Designing an antibody against a bacterial DUF433 protein

The target is a bacterial DUF433 domain-containing protein, and the sequence used may be just one domain of it. Its site combines a helical surface with neighbouring loops, and offers hydrophobic, polar and charged groups. The binder is an antibody Fv, made of a heavy and a light variable domain.

Target: MSDQQLLERITVDPKVMAGKPVIRGTRLTVEYILNLLAHGATVEYIIAEYDQLTREDVQACILFGCR

Starting design: VH: QVQLQESGPGLVQPSQSLSITCTVSGFSLSEYTVHWVRQSPGKGLEWLGVILAIGYPEYNAAFISRLSISKDNSKSQVFFKMNSLQTNDTAIYFCVRADRKIRSFDYWGQGTLVTVSA VL: DVLMTQTPLSLPVSLGDQASISCRSSQTMSVRNGNIYLEWYLQKPGQSPKLLIYKVSNRASGVPDRFSGSGSGTDFTLKISRVEAADLGVYYCFQNMQMPVTFGGGTKLEIK

Folding the sequences together gives this model.
């Protein structure tokens, strides 16, 4: 596990969500995931609600937001 | 005996706001997501938005500028407010529960007809 | 947005006939975990929609086995093997894969 490996899960493409950072292969923005966490969502809740996501995807969002 | 019931004004004038209350029973709003869907002759079924079990709302981008969804878990009520109504907003408005496991819309309210007319 | 196109718009049948309804999505319905949240609902006159099929092919509780769903990619089908009077109404397909949730335009199953 490295920060680089986690950050590779985040992509920026002008054609997807107006270029906002998203989790690779989805239209779920980093901003959206961080807002869920800030409003009391657990990682377990998020991956249950969005079953295409993994714990590492949520971790990648957190790391991206820290940088 | 899961139930959802919408209560709204019936008639709204153009440019006014619409408020609908969804009263639920047989389940906890702290555990289930509630969605809003409308049905009109011109556009069929349209998803408007959702309020998550944690209390965070998400909206269809087409409505985000004029739609607000909130809830009060202790009263078992979900609140829907849409501003700046026009005649093409005439529709039956439903509140709908999503199943936690399969995510399907398993229980629908009866719907409340909202007519926007001058 | 994922556009859902249903055909036919109207499907006249005789009781006891087989009925087949098609739903096509504007984007491939694939997810990283293999689940396809493609659903079918029946709305009878004066009633709210009721779930029939979830995840392409799974019957909801209480739905008779004469209802079956299939499909993959962009093409999905609902079949009713022996239409009964209780089956008449409007059938909708529905995707819950990505926001916004979108519905097909409906197929009215009616008596010839």
């Amino acid at each position: 596990m490295s920060d680089q490996q986690l950050l590779e899960r985040i992509t920026v493409d002008p054609k997807v969500m107006a270029g906002k950072p998203v989790i690779r292969g989805t239209r779920l923005t980093v901003e959206y995931i961080l807002n869920l966490l800030a409003h009391g969502a657990t990682v377990e809740y998020i991956i249950a609600e969005y079953d295409q996501l993994t714990r590492e995807d949520v971790q990648a969002c957190i790391l991206f937001g820290c940088r | 005996q899961v139930q959802l019931q919408e209560s709204g004004p019936g008639l709204v004038q153009p440019s006014q706001s619409l408020s609908i209350t969804c009263t639920v029973s047989g389940f906890s709003l702290s555990e289930y997501t509630v969605h809003w869907v409308r049905q009109s002759p011109g556009k069929g079924l349209e998803w408007l938005g959702v309020i998550l079990a944690i209390g965070y709302p998400e909206y269809n981008a087409a409505f985000i500028s004029r739609l607000s969804i909130s809830k009060d878990n202790s009263k078992s009520q979900v609140f829907f407010k849409m501003n700046s109504l026009q005649t093409n907003d005439t529709a039956i408005y439903f509140c709908v529960r999503a199943d936690r496991k399969i995510r399907s819309f398993d229980y629908w309210g009866q719907g409340t007809l909202v007519t926007v007319s001058a | 947005d994922v556009l859902m196109t249903q055909t036919p718009l109207s499907l006249p049948v005789s009781l006891g006939d087989q009925a087949s309804i098609s739903c096509r999505s504007s984007q491939t319905m694939s997810v990283r975990n293999g689940n396809i949240y493609l659903e079918w609902y029946l709305q009878k006159p004066g009633q709210s929609p009721k779930l029939l099929i979830y995840k392409v092919s799974n019957r909801a509780s209480g739905v008779p086995d004469r209802f079956s769903g299939s499909g993959s990619g962009t093409d999905f089908t609902l079949k009713i093997s022996r239409v009964e009077a209780a089956d008449l109404g409007v059938y909708y397909c529905f995707q819950n894969m990505q926001m916004p949730v979108t519905f097909g335009g409906g197929t009215k199953l009616e008596i010839k």

Heavy-chain residues carry the prefix H:, light-chain residues carry L:, and target residues have none. Numbering runs sequentially along each chain and follows no antibody scheme. All structures and outcomes here are computed predictions, and none is a measurement.

At the start, CDR-H2 rests on the helical surface, with H:Ile54 against Ala41 and Tyr45 and H:Tyr56 against Asn35, Leu36 and His39. CDR-L1 engages Asp51, Gln52 and Asp57, while L:Gln98 of CDR-L3 lies on Arg27. Each trial is made from, and compared with, the best design so far, called the reference.

Trial 1. H:Tyr56→Phe removes the hydroxyl from a CDR-H2 ring that lies against Asn35, Leu36 and His39. The variant is predicted to bind worse, and the reference stays. No reliable pose emerges, so its contacts cannot be read. Possibly the hydroxyl suits a patch where a leucine is flanked by polar side chains.

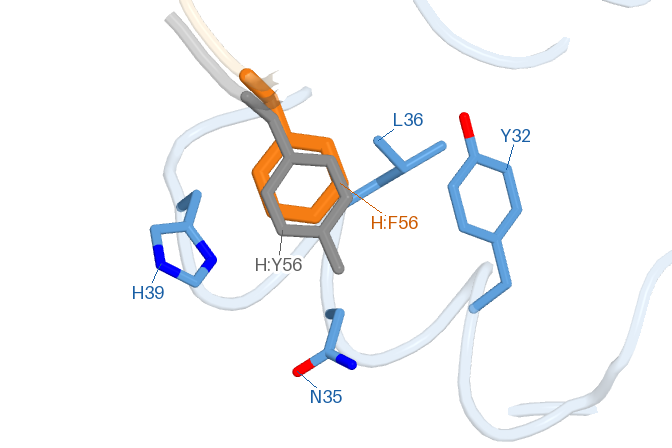
H:Tyr56→Phe beside Tyr32, Asn35, Leu36 and His39, with the old side chain gray, the new one orange and target residues blue. In every panel, a dashed line is a polar contact in that particular model; the discussion ignores those that don't recur across predictions.

Trial 2. H:Lys101→Gly + L:Val31→Leu changes residues in CDR-H3 and CDR-L1, neither of which has a steady contact with the target. The modelled interaction gets stronger, and this design becomes the reference. L:Leu31 reaches Gln52, H:Gly101 makes no steady contact, and L:Arg32 no longer sits close to the like charge of Arg9. The longer leucine may help, as may a more flexible CDR-H3, but the two effects cannot be separated.

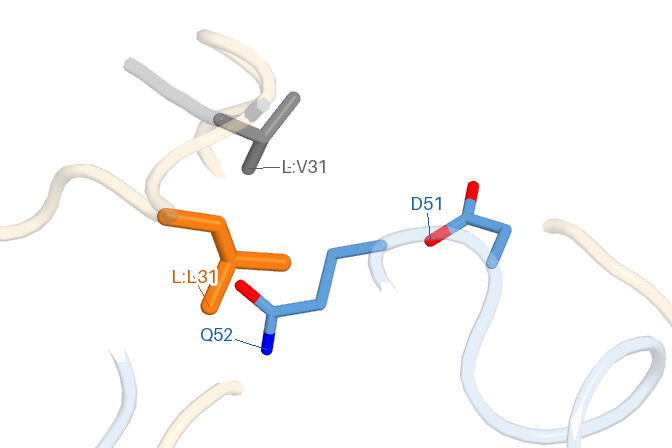
L:Val31→Leu with Asp51 and Gln52.

Trial 3. H:Ile54→Tyr replaces the CDR-H2 side chain that sits against Ala41 and Tyr45. Predicted affinity is lower, so isoleucine stays. The variant cannot be placed on the target with confidence. A plausible reading is that this spot accommodates a compact aliphatic group more easily than a long aromatic one.

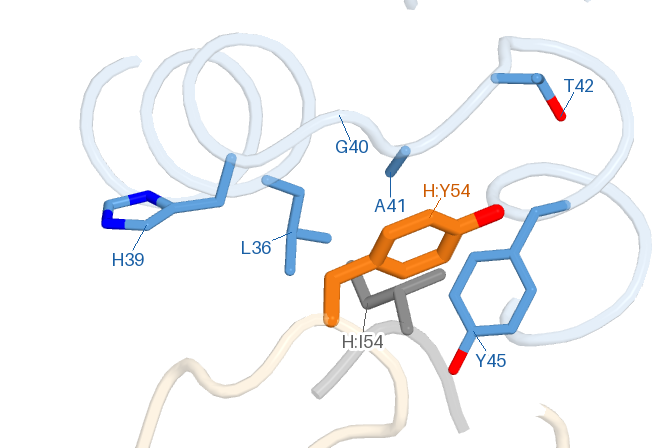
H:Ile54→Tyr among Leu36, His39, Gly40, Ala41, Thr42 and Tyr45.

Trial 4. L:Val56→Ala trims a CDR-L2 residue that has no steady contact with the target. The design is predicted to bind far better and becomes the reference. The alanine makes no steady contact either, but the interface shifts elsewhere. H:Ala53 meets Tyr45, H:Tyr56 gains a hydrogen bond to Asn35, and the backbone of H:Gly101 bonds to that of Ala48. L:Leu31 and L:Asn33 leave Gln52, and L:Asn33 loses a hydrogen bond to Asp51. The effect appears indirect: a smaller side chain may let the binder's loops settle differently against the target.

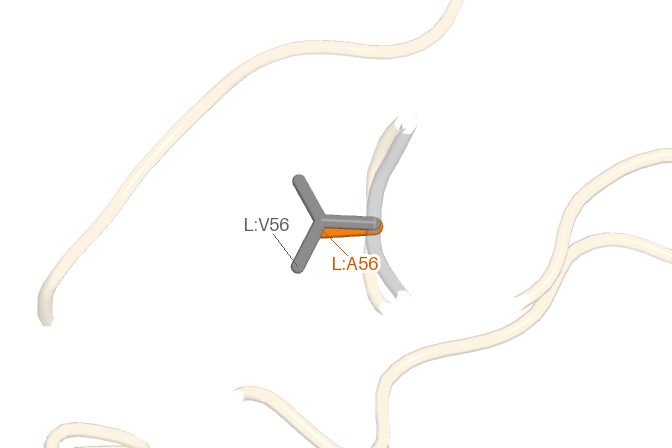
L:Val56→Ala, with the old binder laid onto the new pose and no target residue close enough to draw.

Trial 5. H:Tyr56→Thr + H:Arg103→His alters the tyrosine that bonds to Asn35 and covers Leu36 and His39, along with a CDR-H3 arginine lying on Tyr50. The modelled interaction gets much weaker, and neither substitution is kept. There is no trustworthy pose to inspect. Both new side chains are shorter and may fall short of their partners, though the loss cannot be assigned to either alone.

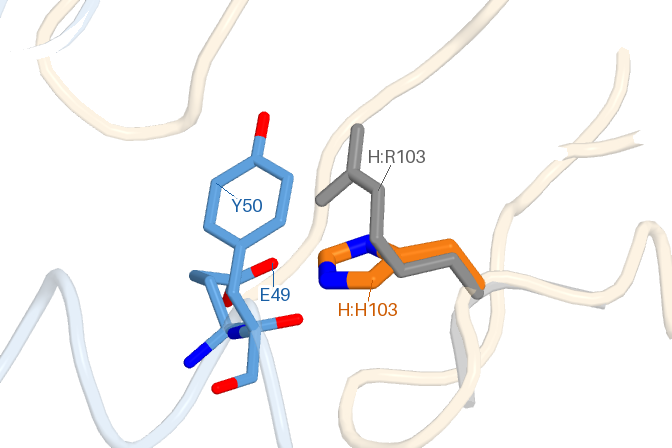
H:Arg103→His near Glu49 and Tyr50, with the variant laid onto the earlier design's pose.

Trial 6. H:Ile102→His + L:Asn35→His changes residues that only graze Asp51 and Gln52, respectively. Predicted affinity is about the same, and the reference stands. H:His102 still just brushes Asp51, while L:His35 settles against Asp51 and Gln52. Elsewhere, the backbone of L:Thr28 loses its hydrogen bond to Arg27. The gain and loss may cancel, which shows why an added contact need not improve a design.

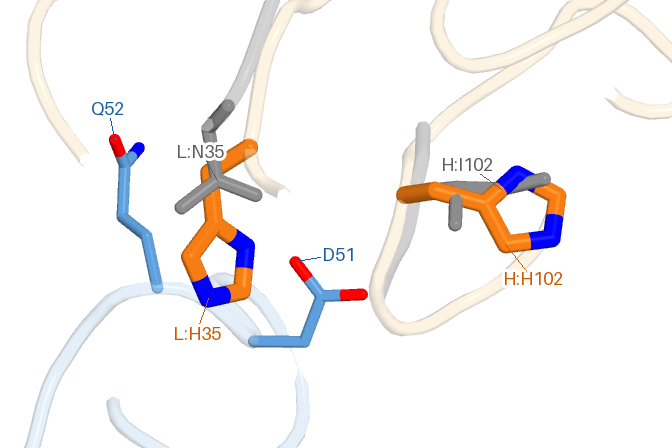
L:Asn35→His and H:Ile102→His with Asp51 and Gln52.

Trial 7. H:Ile102→Tyr + L:Met99→Leu pairs a change at the edge of Asp51 with one at the CDR-L3 methionine resting on Tyr32. This variant is predicted to bind far worse and is set aside. H:Tyr102 is as marginal a contact as the isoleucine was, and L:Leu99 has no steady partner. L:Arg32, which is near Arg9 again in the reference, moves away without rescuing the result. Branched leucine probably lacks methionine's reach toward Tyr32, although the bulky tyrosine may also cost something.

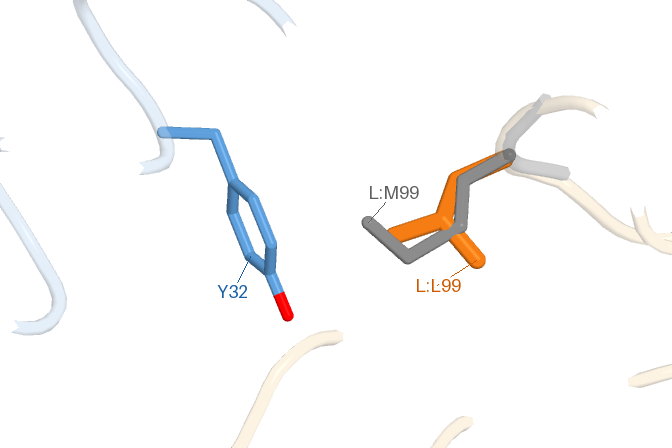
L:Met99→Leu beside Tyr32.

Trial 8. H:Thr33→Val swaps a hydroxyl for a methyl in CDR-H1, where the threonine lightly touches Tyr45 and Glu49. Predicted affinity is much lower, and the reference is unchanged. The valine has no steady contact. Although L:Asn33 regains Gln52, H:Tyr56 loses its bond to Asn35 and H:Gly101 loses its backbone bonds to Ala48 and Glu49. Since the two side chains are nearly the same size, polarity seems to matter here, perhaps in positioning the neighbouring loops.

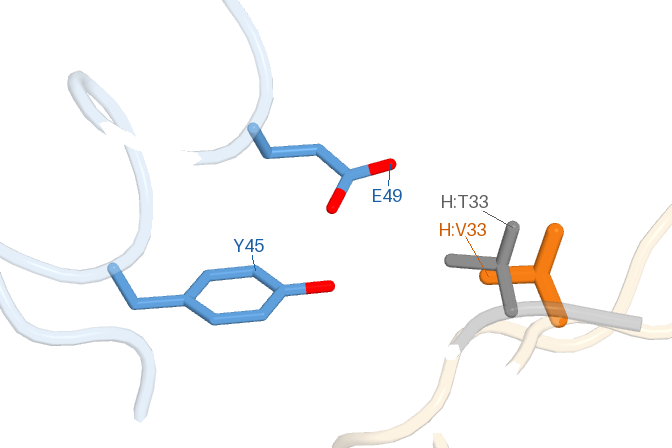
H:Thr33→Val with Tyr45 and Glu49.

Trial 9. H:Leu52→Phe + L:Met97→Leu replaces a CDR-H2 leucine in slight contact with Tyr32, Leu36 and Tyr45, and a CDR-L3 methionine lying on Arg27. The modelled interaction gets weaker, so both original residues stay. H:Phe52 presses on Leu36, L:Leu97 still meets Arg27, and the backbone of H:Ala53 gains a hydrogen bond to Tyr45. These contacts do not explain the decline.

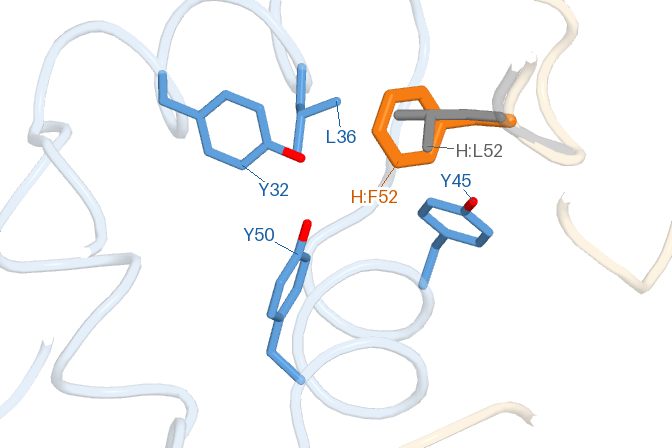
H:Leu52→Phe among Tyr32, Leu36, Tyr45 and Tyr50.

Trial 10. H:Tyr56→Phe + H:Gly101→Ser removes the hydroxyl that bonds to Asn35 and adds a side chain to the glycine whose backbone bonds to those of Ala48, Glu49 and Asp51. Predicted affinity is far lower, and the pair is dropped. H:Phe56 covers Tyr32, Asn35, Leu36 and His39 but cannot form the hydrogen bond, and H:Ser101 has no steady contact. H:Ala53 also leaves Tyr45, and L:Tyr37 leaves Gln52. Phenylalanine alone was unfavourable in trial 1, and serine may add to the cost by hindering the close approach of the two backbones.

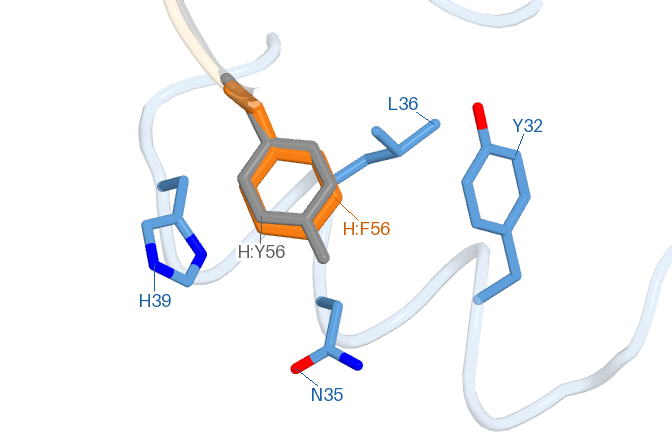
H:Tyr56→Phe with Tyr32, Asn35, Leu36 and His39.

Trial 11. H:Arg100→Ile + L:Tyr37→Met replaces an arginine salt-bridged to Glu49 and a tyrosine that bonds to Asp51 and leans on Gln52. The result is predicted to bind much worse, leaving the reference in place. H:Ile100 lies against Tyr45, Ala48 and Glu49, while L:Met37 finds no steady partner. H:Gly101 trades its bonds with the Ala48 and Glu49 backbones for a different bond to Glu49. H:Arg103 gains contact with Glu49 and L:Leu31 with Gln52, but H:Ala53 loses Tyr45. Nonpolar contact is probably a poor substitute for polar partners at these acidic residues.

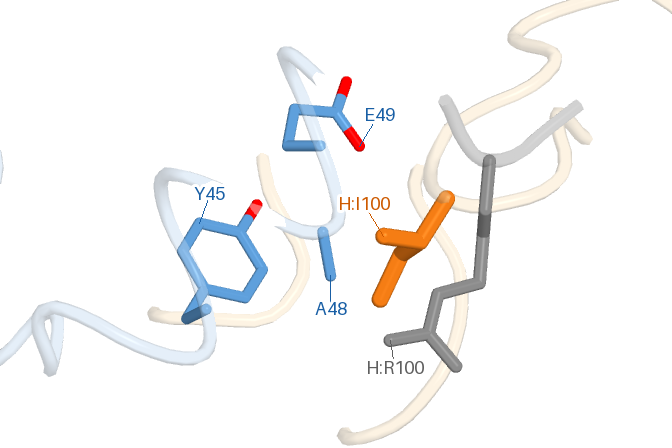
H:Arg100→Ile with Tyr45, Ala48 and Glu49.

Trial 12. L:Leu31→Asp puts a negative charge where the leucine now rests on Gly25 and Thr26. The modelled interaction gets weaker, and leucine is retained. The aspartate meets Gln52 instead, L:Gln27 gains contact with Arg27, and L:Tyr37 bonds to Gln52. Across the interface, H:Ala53 loses Tyr45, H:Tyr56 its bond to Asn35, and H:Gly101 its bond to Ala48. Leucine's fit against the target loop may help hold the whole Fv in position.

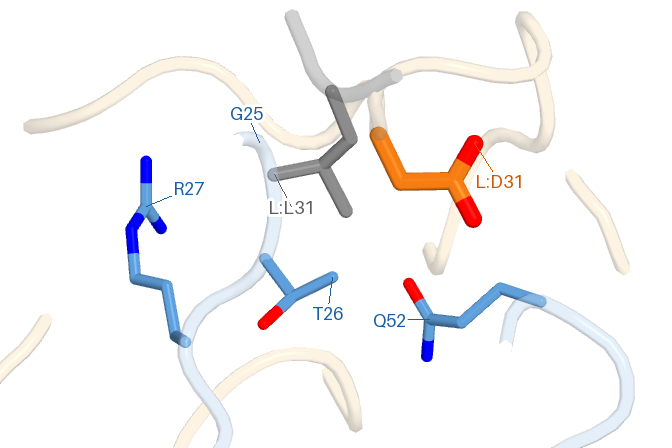
L:Leu31→Asp with Gly25, Thr26, Arg27 and Gln52.

Trial 13. H:Gly101→Asn + H:Ile102→Thr changes the glycine bonded to the backbones of Ala48, Glu49 and Asp51, and its neighbour at the fringe of Asp51. Predicted affinity is much lower, and neither is carried forward. Both new residues lack steady contacts. H:Ala53 also parts from Tyr45, L:Leu31 from Gly25, and L:Tyr37 from Gln52. The resemblance to trial 10 suggests that H:101 has little room for a side chain, although each trial includes a second substitution.

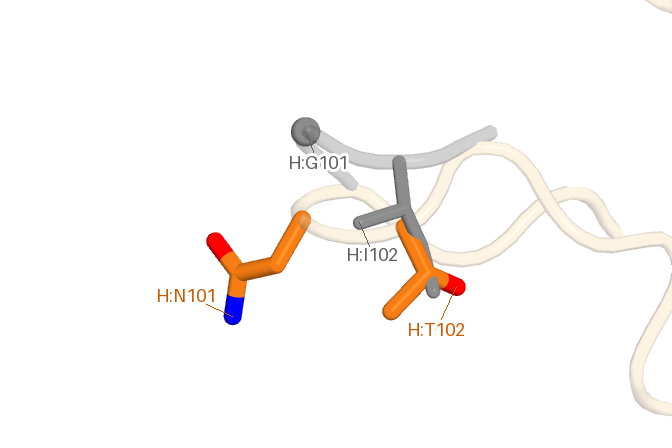
H:Gly101→Asn and H:Ile102→Thr, with the old binder laid onto the new pose and no target residue close enough to draw.

Trial 14. H:Thr33→Leu places a larger, nonpolar side chain where threonine skims Tyr45 and Glu49. The variant is predicted to bind far worse, so the reference holds. Leucine touches the same residues just as lightly, but H:Gly101 loses its backbone bonds to Ala48, Glu49 and Asp51. As with valine, a hydrophobic residue here seems to disturb the seating of CDR-H3.

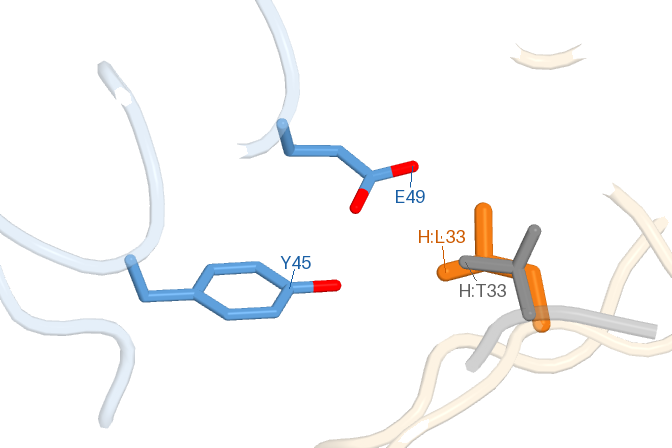
H:Thr33→Leu with Tyr45 and Glu49.

Trial 15. L:Arg32→Trp + L:Gln98→Lys changes two well-connected residues. The arginine, though near the like-charged Arg9, forms a salt bridge with Asp57, bonds to the backbones of Arg24, Gly25 and Gln52, and lies along Gly25 and Thr26. The glutamine touches Met17 and Arg27 and bonds to the latter. The modelled interaction gets far weaker, and the pair is discarded. The pose is too uncertain to interpret. Tryptophan cannot make the salt bridge, and lysine would bring a positive charge next to Arg27, so either could be responsible.

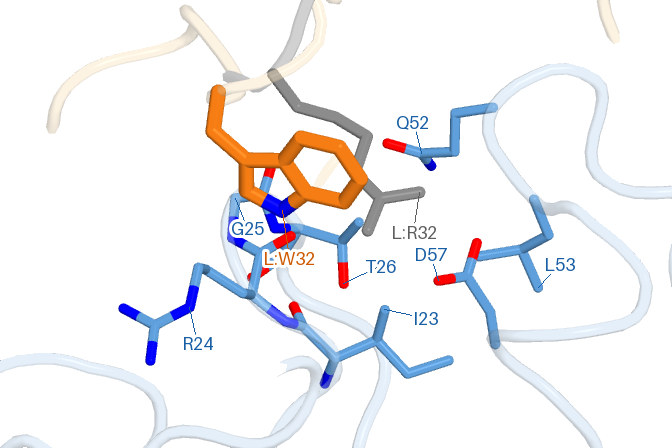
L:Arg32→Trp among Ile23, Arg24, Gly25, Thr26, Gln52, Leu53 and Asp57, with the variant laid onto the earlier design's pose.

Trial 16. H:Thr33→Ser + L:Asn35→Tyr alters the threonine at the margin of Tyr45 and Glu49 and the asparagine that grazes Gln52. Predicted affinity is higher, making this the new reference. H:Ser33 just brushes Glu49, and H:Ala53 loses contact with Tyr45. L:Tyr35 lies against Asp51 and Gln52 and bonds to the Asp51 backbone, a bond that histidine did not make in trial 6. That may account for the gain, while serine keeps the hydroxyl that valine and leucine lacked, but neither substitution is tested alone.

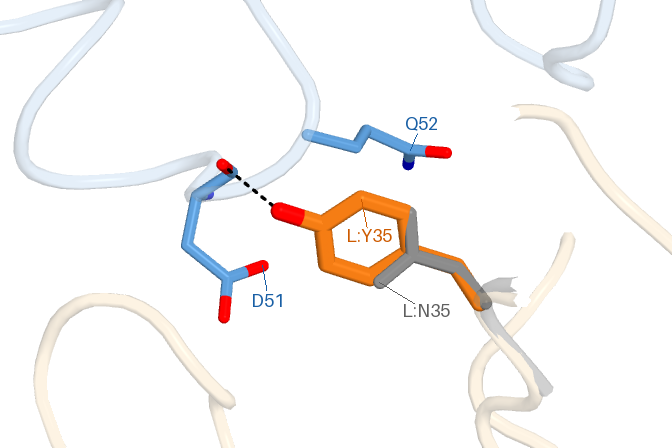
L:Asn35→Tyr with Asp51 and Gln52.

Trial 17. L:Arg32→Val + L:Tyr35→Glu replaces the arginine that engages Gly25, Thr26, Gln52 and Asp57, and the tyrosine resting on Asp51 and Gln52. This design is predicted to bind much worse and is not kept. L:Val32 makes only glancing contact with Gly25, and L:Glu35 has no steady contact. Valine is too short and uncharged to pair with Asp57, and glutamate is likely to be repelled by Asp51.

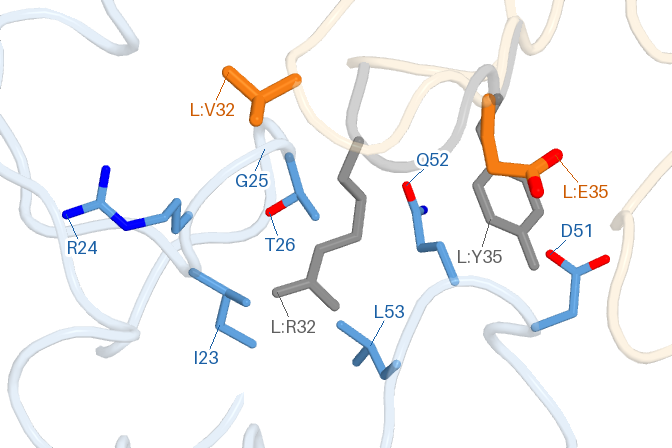
L:Arg32→Val and L:Tyr35→Glu with Ile23, Arg24, Gly25, Thr26, Asp51, Gln52 and Leu53.

Trial 18. H:Tyr56→Arg + H:Gly101→Tyr replaces the ring on Asn35, Leu36 and His39, and the glycine bonded to the Ala48 and Glu49 backbones. Predicted affinity is far lower, and the reference stays. No dependable pose is found. Arginine may cover the helical patch poorly and tyrosine may crowd the backbone pairing, in line with earlier variants at both positions.

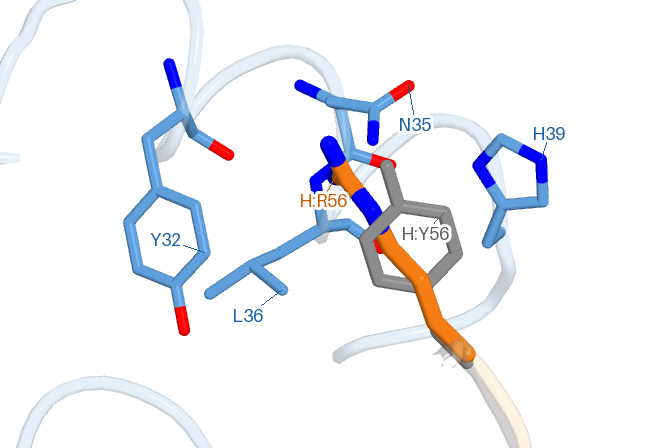
H:Tyr56→Arg near Tyr32, Asn35, Leu36 and His39, with the variant laid onto the earlier design's pose.

The best design overall is that of trial 16, which carries H:Thr33→Ser + H:Lys101→Gly + L:Val31→Leu + L:Asn35→Tyr + L:Val56→Ala. It is predicted to bind far better than the starting design, and its interface is modelled with confidence.

Final design: VH: QVQLQESGPGLVQPSQSLSITCTVSGFSLSEYSVHWVRQSPGKGLEWLGVILAIGYPEYNAAFISRLSISKDNSKSQVFFKMNSLQTNDTAIYFCVRADRGIRSFDYWGQGTLVTVSA VL: DVLMTQTPLSLPVSLGDQASISCRSSQTMSLRNGYIYLEWYLQKPGQSPKLLIYKASNRASGVPDRFSGSGSGTDFTLKISRVEAADLGVYYCFQNMQMPVTFGGGTKLEIK

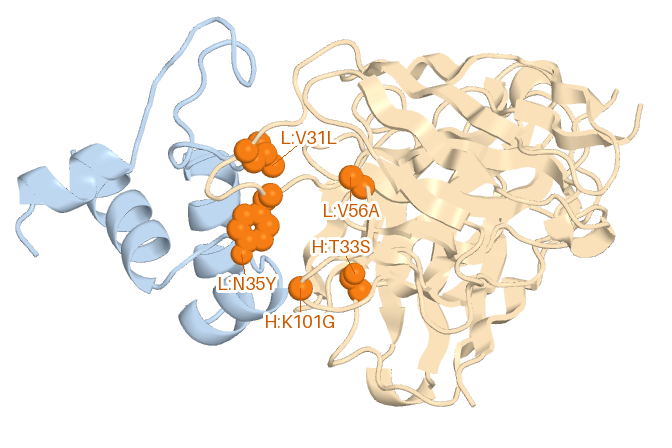
The whole final complex, with the target pale blue, the binder pale orange and side chains that differ from the start shown as orange spheres.

On the target's helical surface, the predictions favour a compact aliphatic residue at H:54 against Ala41 and Tyr45, and tyrosine at H:56 to cover Leu36 and His39 while bonding to Asn35. Methionine at L:99 appears to supply the reach needed for Tyr32. Along the stretch from Ala48 to Gln52, they favour glycine at H:101 for backbone pairing, arginines at H:100 and H:103 toward Glu49 and Tyr50, and tyrosines at L:35 and L:37 around Asp51, which also forms a salt bridge with L:Lys55. At the loop from Gly25 to Arg27, they favour leucine at L:31, an arginine at L:32 that also reaches Asp57, and a neutral hydrogen-bonding residue such as glutamine at L:98.

Residues with little or no contact matter too: the predictions favour a small hydroxyl-bearing side chain at H:33 and alanine over valine at L:56. They disfavour hydrophobic residues at H:33, a large ring at H:54, loss of the H:56 tyrosine and an acidic residue at L:31. With less certainty, since the evidence comes from paired substitutions, they also disfavour a side chain at H:101, an acidic residue at L:35 and nonpolar replacements for the partners of Glu49, Asp51 and Asp57.